Editing an antibody Fv against a Rhodococcus colicin D immunity domain protein

An arginine at the end of a helix stands out in this binding site, with other basic residues on one side and a largely nonpolar patch on the other. It belongs to the target, a colicin D immunity protein domain-containing protein from Rhodococcus. Every structure and effect described here comes from computational prediction of the interface, not from measurement.

Target sequence: MSAIGRAAEQALIFIPTIEAFVDGRNNADVFEKAYLRLVKRTPGILEREVSEIVNGLFGDVDAYVAEDRLRGDDDLDAGQLLTCATAALVKLRQLSRDG

Starting antibody Fv: VH: QVQLVQSGAEVKKPGASVKVSCKGSGYTFLASFVHWVRQAPGQRLEWIGEILLALRSTKYNQKFKGRVTLTVDISASTAYMELSSLRSEDTAVYYCARKSLLVGLDFDIWGQGTLVTVSS VL: DVVMTQSPLSLPVTPGEPASISCRSSQSLLDDLGDNLLNWYLQKPGQSPQLLIYGASNRASGVPDRFSGSGSGTDFTLKISRVEAEDVGVYYCMQSLQSPWTFGQGTKVEIK

Backbone model:
Amino acid sequence: MSAIGRAAEQALIFIPTIEAFVDGRNNADVFEKAYLRLVKRTPGILEREVSEIVNGLFGDVDAYVAEDRLRGDDDLDAGQLLTCATAALVKLRQLSRDG
Amino acid sequence: QVQLVQSGAEVKKPGASVKVSCKGSGYTFLASFVHWVRQAPGQRLEWIGEILLALRSTKYNQKFKGRVTLTVDISASTAYMELSSLRSEDTAVYYCARKSLLVGLDFDIWGQGTLVTVSS
Amino acid sequence: DVVMTQSPLSLPVTPGEPASISCRSSQSLLDDLGDNLLNWYLQKPGQSPQLLIYGASNRASGVPDRFSGSGSGTDFTLKISRVEAEDVGVYYCMQSLQSPWTFGQGTKVEIK
């Protein structure tokens, strides 16, 4: 299987969890936990194109702070996290189609 | 409808192997885990292992010590469990179950079960 | 391996009465994100298991609200506020914190 085919299949691992948040089916707190668990449970080496998107969003999730009073200047609120997740979703959907 | 359909009952002799199939339909098959669980008569449910389908990544219960192999045929939307060196204590109903990658869908769909009988 | 212990193992109930099932784990089921990785399943006669409760206290989709889960760490409880005839079967707790995933012995709920 080609690297493009592997990347397309790998993108399918992450799309449902991100999509549920972007579509409003899950709130930011639910998404944070679901995404962190998914990343921790996904073994092996991802193709670079998938890995860059997944790790970028992992960093955004790690910067998310739900409570306003606890949030510092470099932290994200739920709306900013939604923007990041939407961008990641668009990229992953494109990879899944390229396969 | 979302479902998992397993292959039919098997009767085997000690020392043989069995391969049970689990066909998924009604959902994106690759975007999930398939887990295998068995239930011997009078005993509790016992986890055998899992496969993350898109990566073909497996994790096994050490109890089976290399006797079990989990595989997938993507084109057929079918996962397989092969158990080798069968013993009488391997007599059980074997289930496949989906673990969705979404929250709240852990083992939300189970196959109907496959009775494997190992008789001496 | 994490040992899961259910009690009682047999639970005859009168329809309309409450039922309560205990599950204890040999070690804490709290993960590093603050969730208890404890699920409850029901296996009705002649059927495959079905998910009732995940994360100790969250009802799965389509599960009636007469089912509730509670507990944290090592001690967990499933309650049925008003048992119906369709609730008979064997109830299992399962932990998914550490491989291998392990189940309790099962609790057979039946109408007396």

Binder residues carry H: for the heavy chain or L: for the light chain, numbered sequentially along each chain. Target residues, such as that arginine, R41, have no prefix. At the start, the heavy chain covers L12, I13, P16 and P43 and forms salt bridges with E9 and R41, while aspartates in CDR-L1 pair with K33, R37 and K40. Each trial edits the reference, meaning the best design so far, and is compared with it.

Trial 1. Problem: What does H:A54->L in CDR-H2 do? Solution: Computed binding goes down, and the edit is dropped. The alanine rests against I13, whereas the leucine design cannot be placed reliably on the target. The space beside I13 may suit only a small side chain.

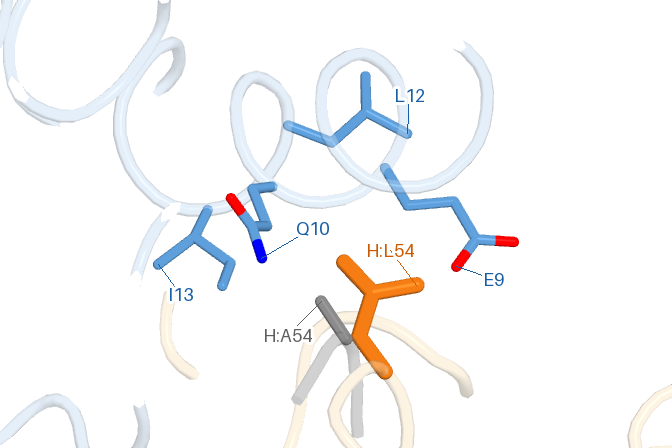
H:A54->L is shown with the old side chain in gray, the new one in orange, and target residues E9, Q10, L12 and I13 in blue. In every panel, a dashed line is a polar contact in that particular model; the text goes by what most predictions agree on, which may be fewer bonds.

Trial 2. Problem: How does H:L52->F in CDR-H2 fare? Solution: Predicted affinity is about the same, so the reference stands. Leucine only grazes P43, while phenylalanine lies against I13, T42 and P43. The pose shifts, giving L:D31 a salt bridge to R41 but taking H:L55 away from I13 and P43. The gains and losses seem to cancel.

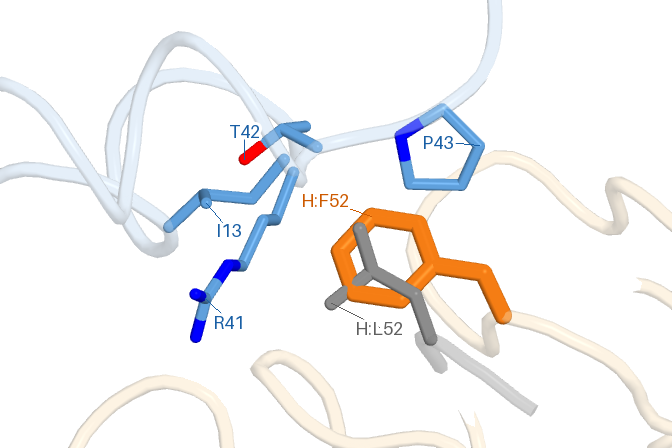
H:L52->F is shown with target residues I13, R41, T42 and P43.

Trial 3. Problem: What follows from L:D35->Q in CDR-L1? Solution: The edit is predicted to weaken binding and is not kept. Aspartate forms salt bridges with K33 and R37, and with glutamine no dependable pose emerges. A neutral amide probably cannot replace a negative charge against this basic stretch.

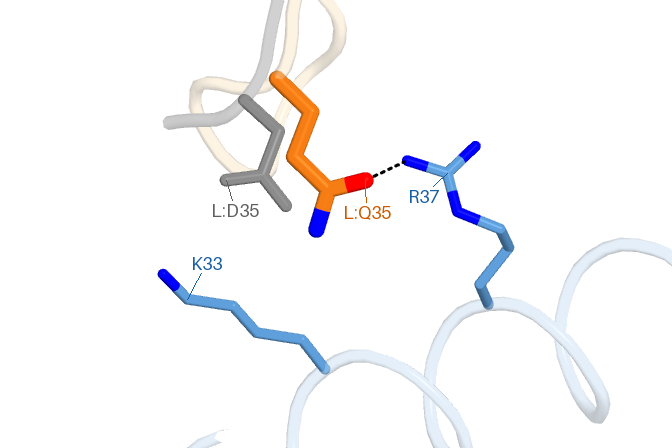
L:D35->Q is shown with target residues K33 and R37.

Trial 4. Problem: What is the effect of H:R56->H in CDR-H2? Solution: The modelled interface deteriorates, and arginine stays. It pairs with E9, whereas the histidine design has no trustworthy placement. Histidine is shorter and mostly uncharged, so the result suggests that this reference depends on the salt bridge.

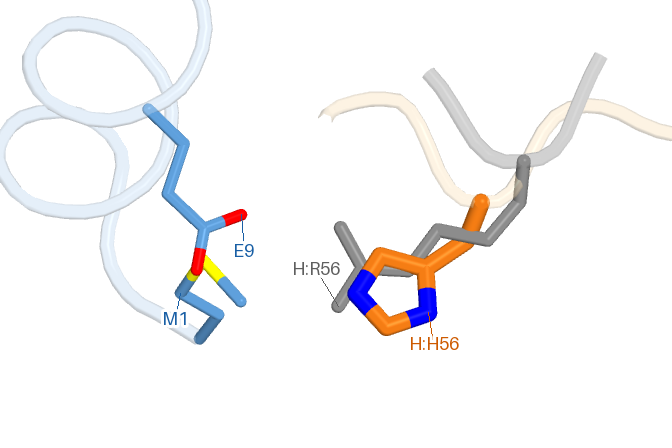
H:R56->H is shown with target residues M1 and E9.

Trial 5. Problem: How does the design respond to H:S57->A in CDR-H2? Solution: Computed binding goes up, and this design becomes the reference. Serine only brushes P43, while alanine settles against it. A methyl group is plausibly a better partner than a hydroxyl for the nonpolar proline ring.

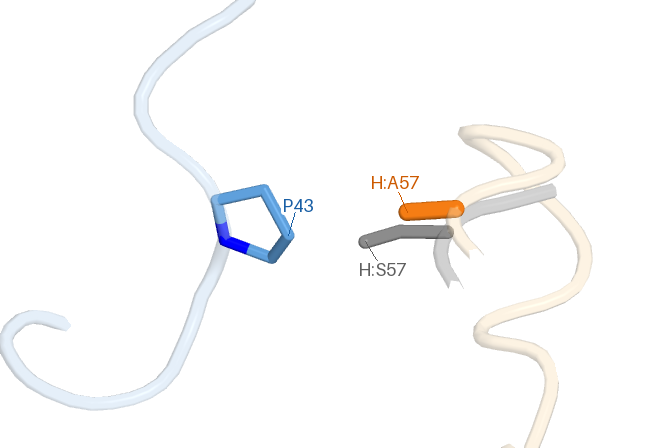
H:S57->A is shown with target residue P43.

Trial 6. Problem: What does H:A54->L do with H:A57 in place? Solution: Predicted affinity is far lower, and the edit is discarded. Alanine's contact with I13 again gives way to an uncertain pose. A loss in both backgrounds supports the inference that leucine is too bulky here.

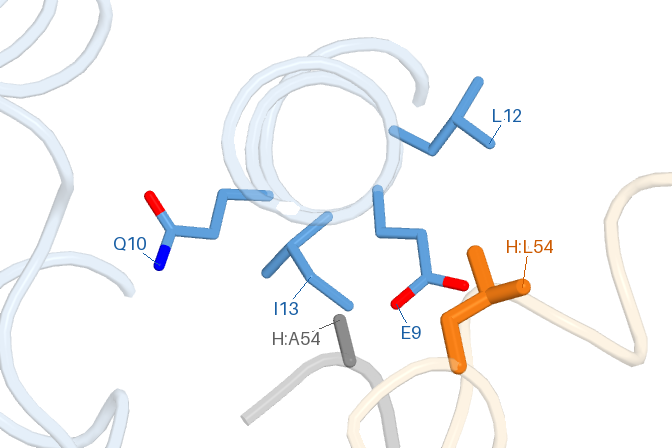
H:A54->L is shown with target residues E9, Q10, L12 and I13.

Trial 7. Problem: What happens with H:K99->M in CDR-H3? Solution: The modelled interface improves greatly, and the edit is carried forward. The lysine, which lies near the similarly charged R41 in the starting design, has no stable target contact in the reference. Methionine lies against R41, as H:F33 now does too, and H:L52 reaches I13, although H:L101 leaves I13 and H:V103 leaves A34. A neutral, flexible side chain can probably nestle along the arginine where a positive one is repelled.

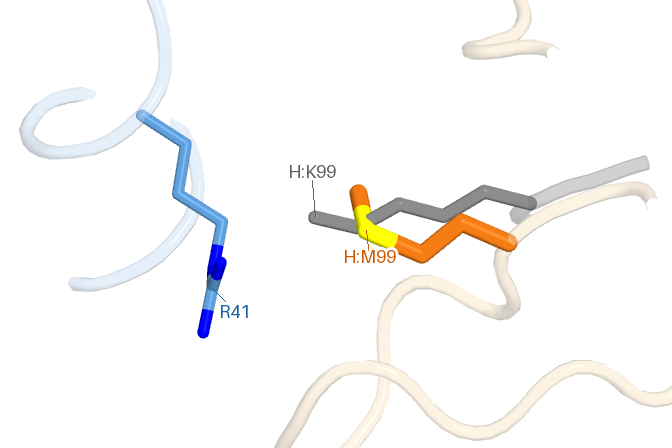
H:K99->M is shown with target residue R41.

Trial 8. Problem: How does H:A31->Y in CDR-H1 turn out? Solution: It is computed to be strongly unfavorable, so alanine remains. Alanine touches L12, and tyrosine reaches both L12 and P16. Elsewhere H:E50 gains a salt bridge to R41, but H:L30 loses E9, H:L52 loses T42, and the backbone hydrogen bond between L:L33 and K33 disappears. The large ring may disturb how the rest of the binder sits.

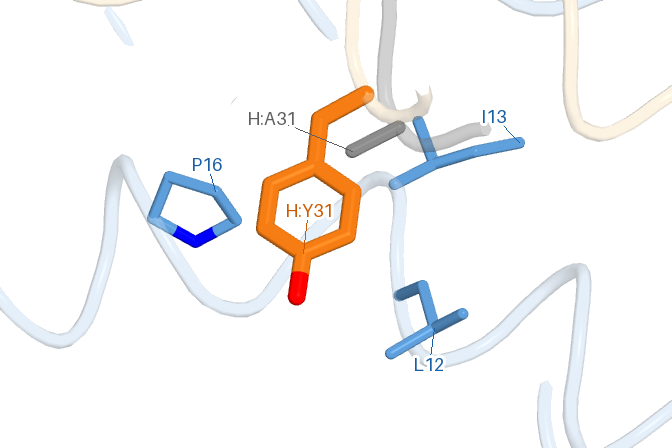
H:A31->Y is shown with target residues L12, I13 and P16.

Trial 9. Problem: What comes of H:L30->N in CDR-H1? Solution: Computed binding goes down, leaving the reference unchanged. Leucine leans on E9 and L12, while asparagine holds no lasting contact. New contacts elsewhere, including H:E50 with R41, apparently do not make up for the lost nonpolar surface.

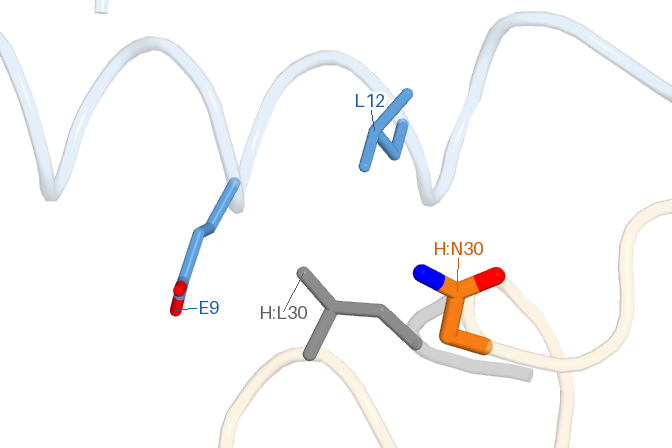
H:L30->N is shown with target residues E9 and L12.

Trial 10. Problem: What does H:V103->W in CDR-H3 do? Solution: Predicted affinity hardly moves, and the edit is not adopted. Valine has a backbone hydrogen bond with R37. Tryptophan only skims that residue, while H:L105 comes into contact with it. The large ring appears to find little to grip.

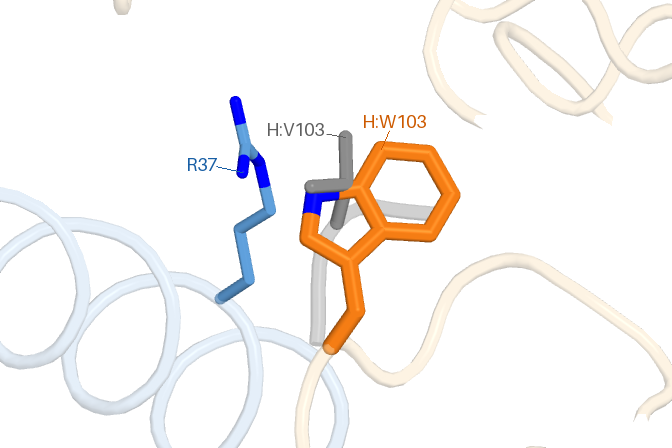
H:V103->W is shown with target residue R37, with the old binder laid onto the new pose.

Trial 11. Problem: How does H:L55->W in CDR-H2 fare? Solution: The modelled interface deteriorates sharply, and leucine is retained. Leucine fits among Q10, I13, P43 and L46, and tryptophan exchanges P43 for T42. Although H:A31 gains P16, H:L52 loses T42, H:A57 loses P43 and H:L30 loses E9. The indole probably crowds its neighbors away from the target.

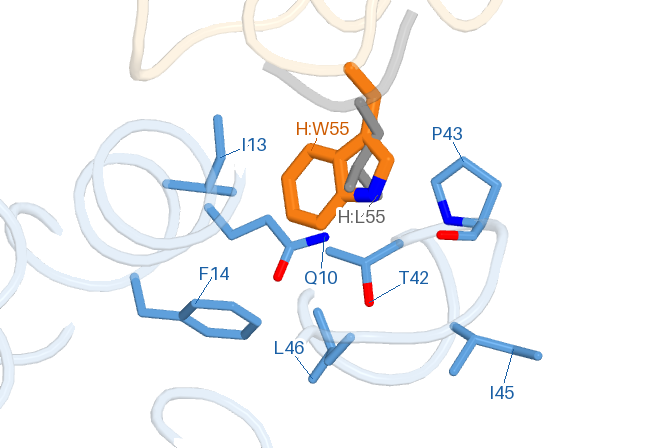
H:L55->W is shown with target residues including Q10, I13, T42, P43 and L46.

Trial 12. Problem: What is the effect of H:L30->F in CDR-H1? Solution: Predicted affinity is lower, so the reference stays. Phenylalanine keeps neither of leucine's contacts with E9 and L12. Since a polar and an aromatic replacement both lose them, leucine's shape seems to matter as well as its nonpolar character.

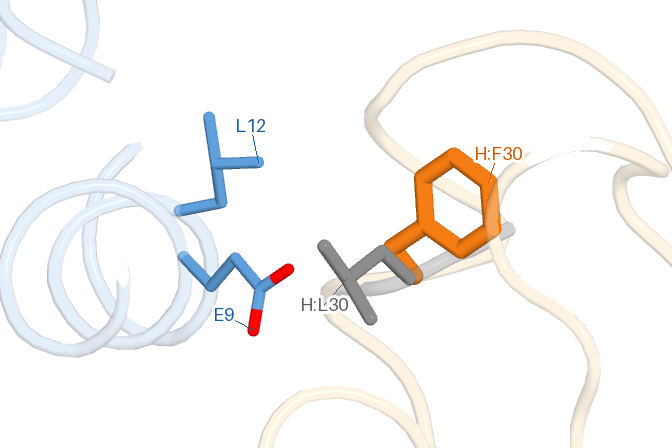
H:L30->F is shown with target residues E9 and L12.

Trial 13. Problem: What follows from H:L105->F in CDR-H3? Solution: Computed binding is essentially level, and the edit is set aside. Leucine contacts R41, while phenylalanine spans R37 and R41. H:A31 also gains P16, and H:E50 pairs with R41. The contacts do not explain why these additions bring no benefit.

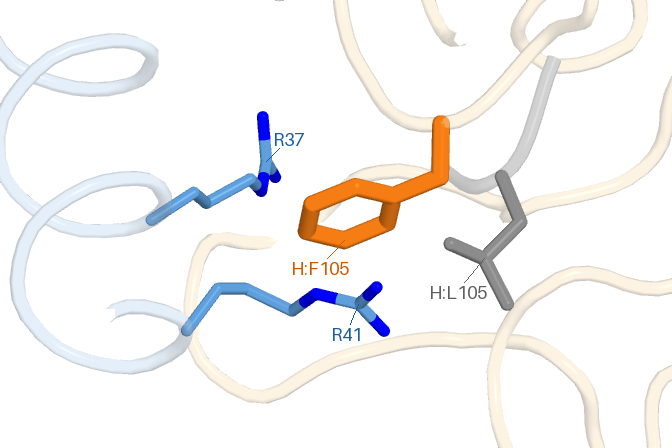
H:L105->F is shown with target residues R37 and R41.

Trial 14. Problem: What happens with H:L55->E in CDR-H2? Solution: The edit is predicted to weaken binding greatly and is dropped. Leucine's seat among Q10, I13, P43 and L46 gives way to a complex with no reliable arrangement. Burying a carboxylate in this mostly nonpolar pocket is likely to be costly.

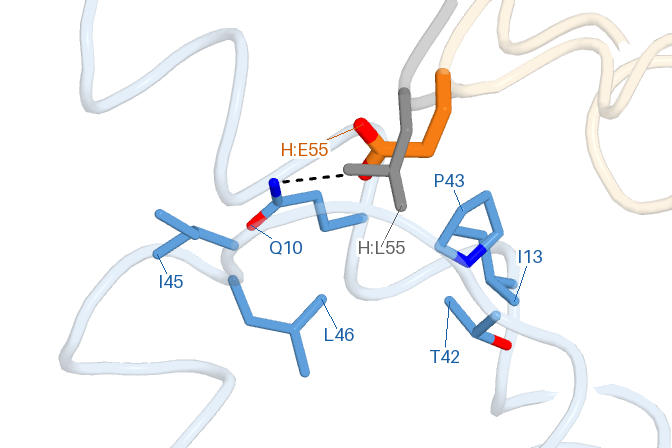
H:L55->E is shown with target residues including Q10, I13, P43 and L46.

Trial 15. Problem: How does H:D106->F in CDR-H3 turn out? Solution: Predicted affinity is higher, making this the new reference. Neither side chain has a persistent target contact, so the effect seems indirect. H:A31 gains P16 and H:L101 gains R37, although H:K59 comes near the like charge of R41. The edit may alter how the loop sits, but the contacts do not settle the cause.

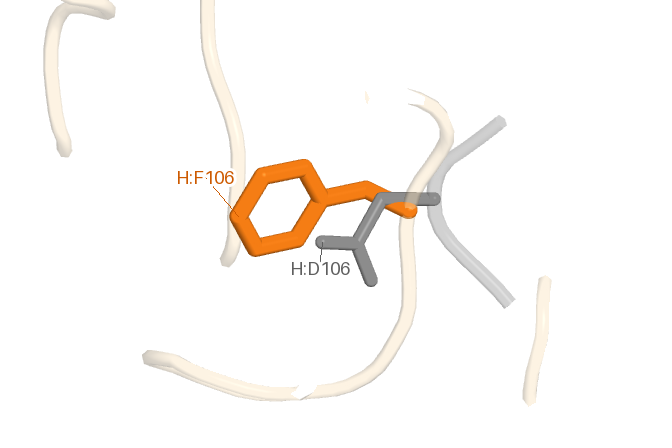
H:D106->F is shown with no target residue close enough to be drawn.

Trial 16. Problem: What comes of H:L52->Y in CDR-H2? Solution: Computed binding goes down steeply, and leucine stays. Tyrosine keeps leucine's contacts with I13 and T42 and adds P43, while H:L101 loses R37. That hardly accounts for so large a drop. Phenylalanine is tolerated in trial 2, so the hydroxyl may be poorly accommodated, but the reference also differs between these trials.

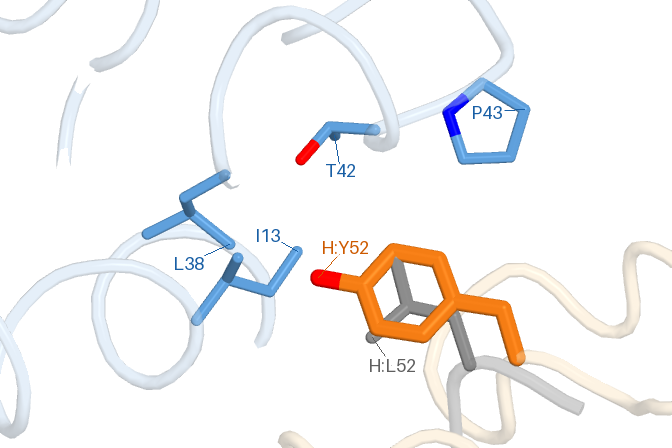
H:L52->Y is shown with target residues I13, L38, T42 and P43.

Trial 17. Problem: How does the design respond to L:L33->V in CDR-L1? Solution: The edit is computed to be roughly neutral and is not kept. Leucine lies across K33, L36 and R37, with a backbone hydrogen bond to K33, whereas the shorter valine only rests on K33. R37 loses its contacts with L:D31 and H:L101's side chain but gains backbone hydrogen bonds with H:L101 and H:G104, which may compensate.

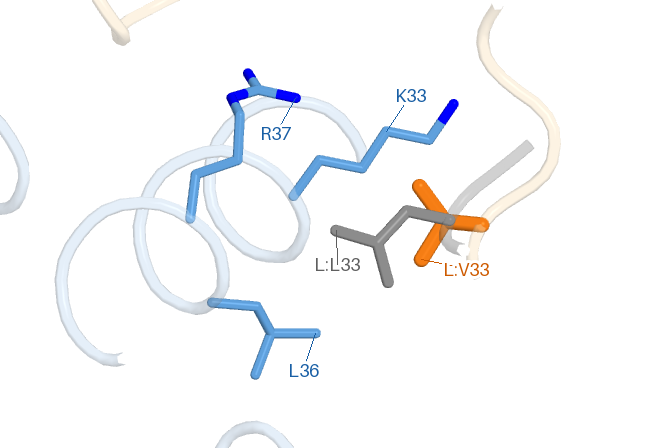
L:L33->V is shown with target residues K33, L36 and R37.

Trial 18. Problem: What does H:R56->H do in the present reference? Solution: Predicted affinity is about the same, and arginine is retained. Histidine gives up the E9 salt bridge and finds no steady partner. H:L55 loses P43, but H:Y27 now meets L12 and P16 and forms a hydrogen bond with E19. The contrast with trial 4 suggests that this interface depends less on the salt bridge than the starting one does.

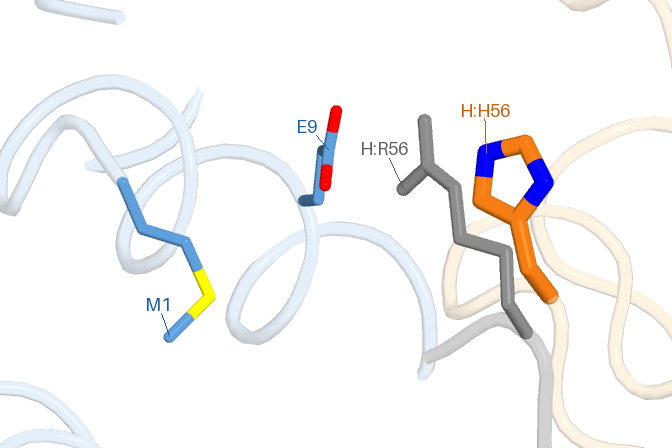
H:R56->H is shown with target residues M1 and E9.

The best design overall is the one from trial 15, which carries H:S57->A, H:K99->M and H:D106->F. Its predicted affinity is far higher than that of the starting design, and its interface is modelled with confidence.

Final design: VH: QVQLVQSGAEVKKPGASVKVSCKGSGYTFLASFVHWVRQAPGQRLEWIGEILLALRATKYNQKFKGRVTLTVDISASTAYMELSSLRSEDTAVYYCARMSLLVGLFFDIWGQGTLVTVSS VL: DVVMTQSPLSLPVTPGEPASISCRSSQSLLDDLGDNLLNWYLQKPGQSPQLLIYGASNRASGVPDRFSGSGSGTDFTLKISRVEAEDVGVYYCMQSLQSPWTFGQGTKVEIK

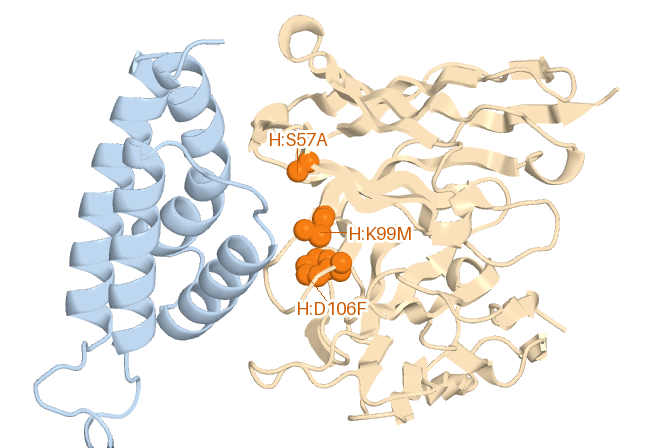
The whole final complex is shown with the target in pale blue, the binder in pale orange, and side chains that differ from the start as orange spheres.

What does this target want from a binder? Around R41, the predictions favor nonpolar side chains, with H:F33 and H:L105 against the arginine and methionine in place of lysine at H:99. They also prefer phenylalanine to aspartate at H:106, apparently for indirect reasons. Across L12, I13, P16, P43 and L46, they favor a close aliphatic fit, with leucines at H:30, H:52 and H:55 and alanines at H:31, H:54 and H:57.

The basic stretch of K33, R37 and K40 is met by aspartates at L:31, L:32 and L:35, of which only L:D35 is tested directly. Arginine at H:56 suits E9, though its value depends on the rest of the design, and H:103, H:105 and L:33 tolerate the nonpolar replacements tried. The predictions argue against bulk at H:31 and H:54, a large ring or a negative charge at H:55, tyrosine at H:52, asparagine or phenylalanine at H:30, and loss of the charge at L:35.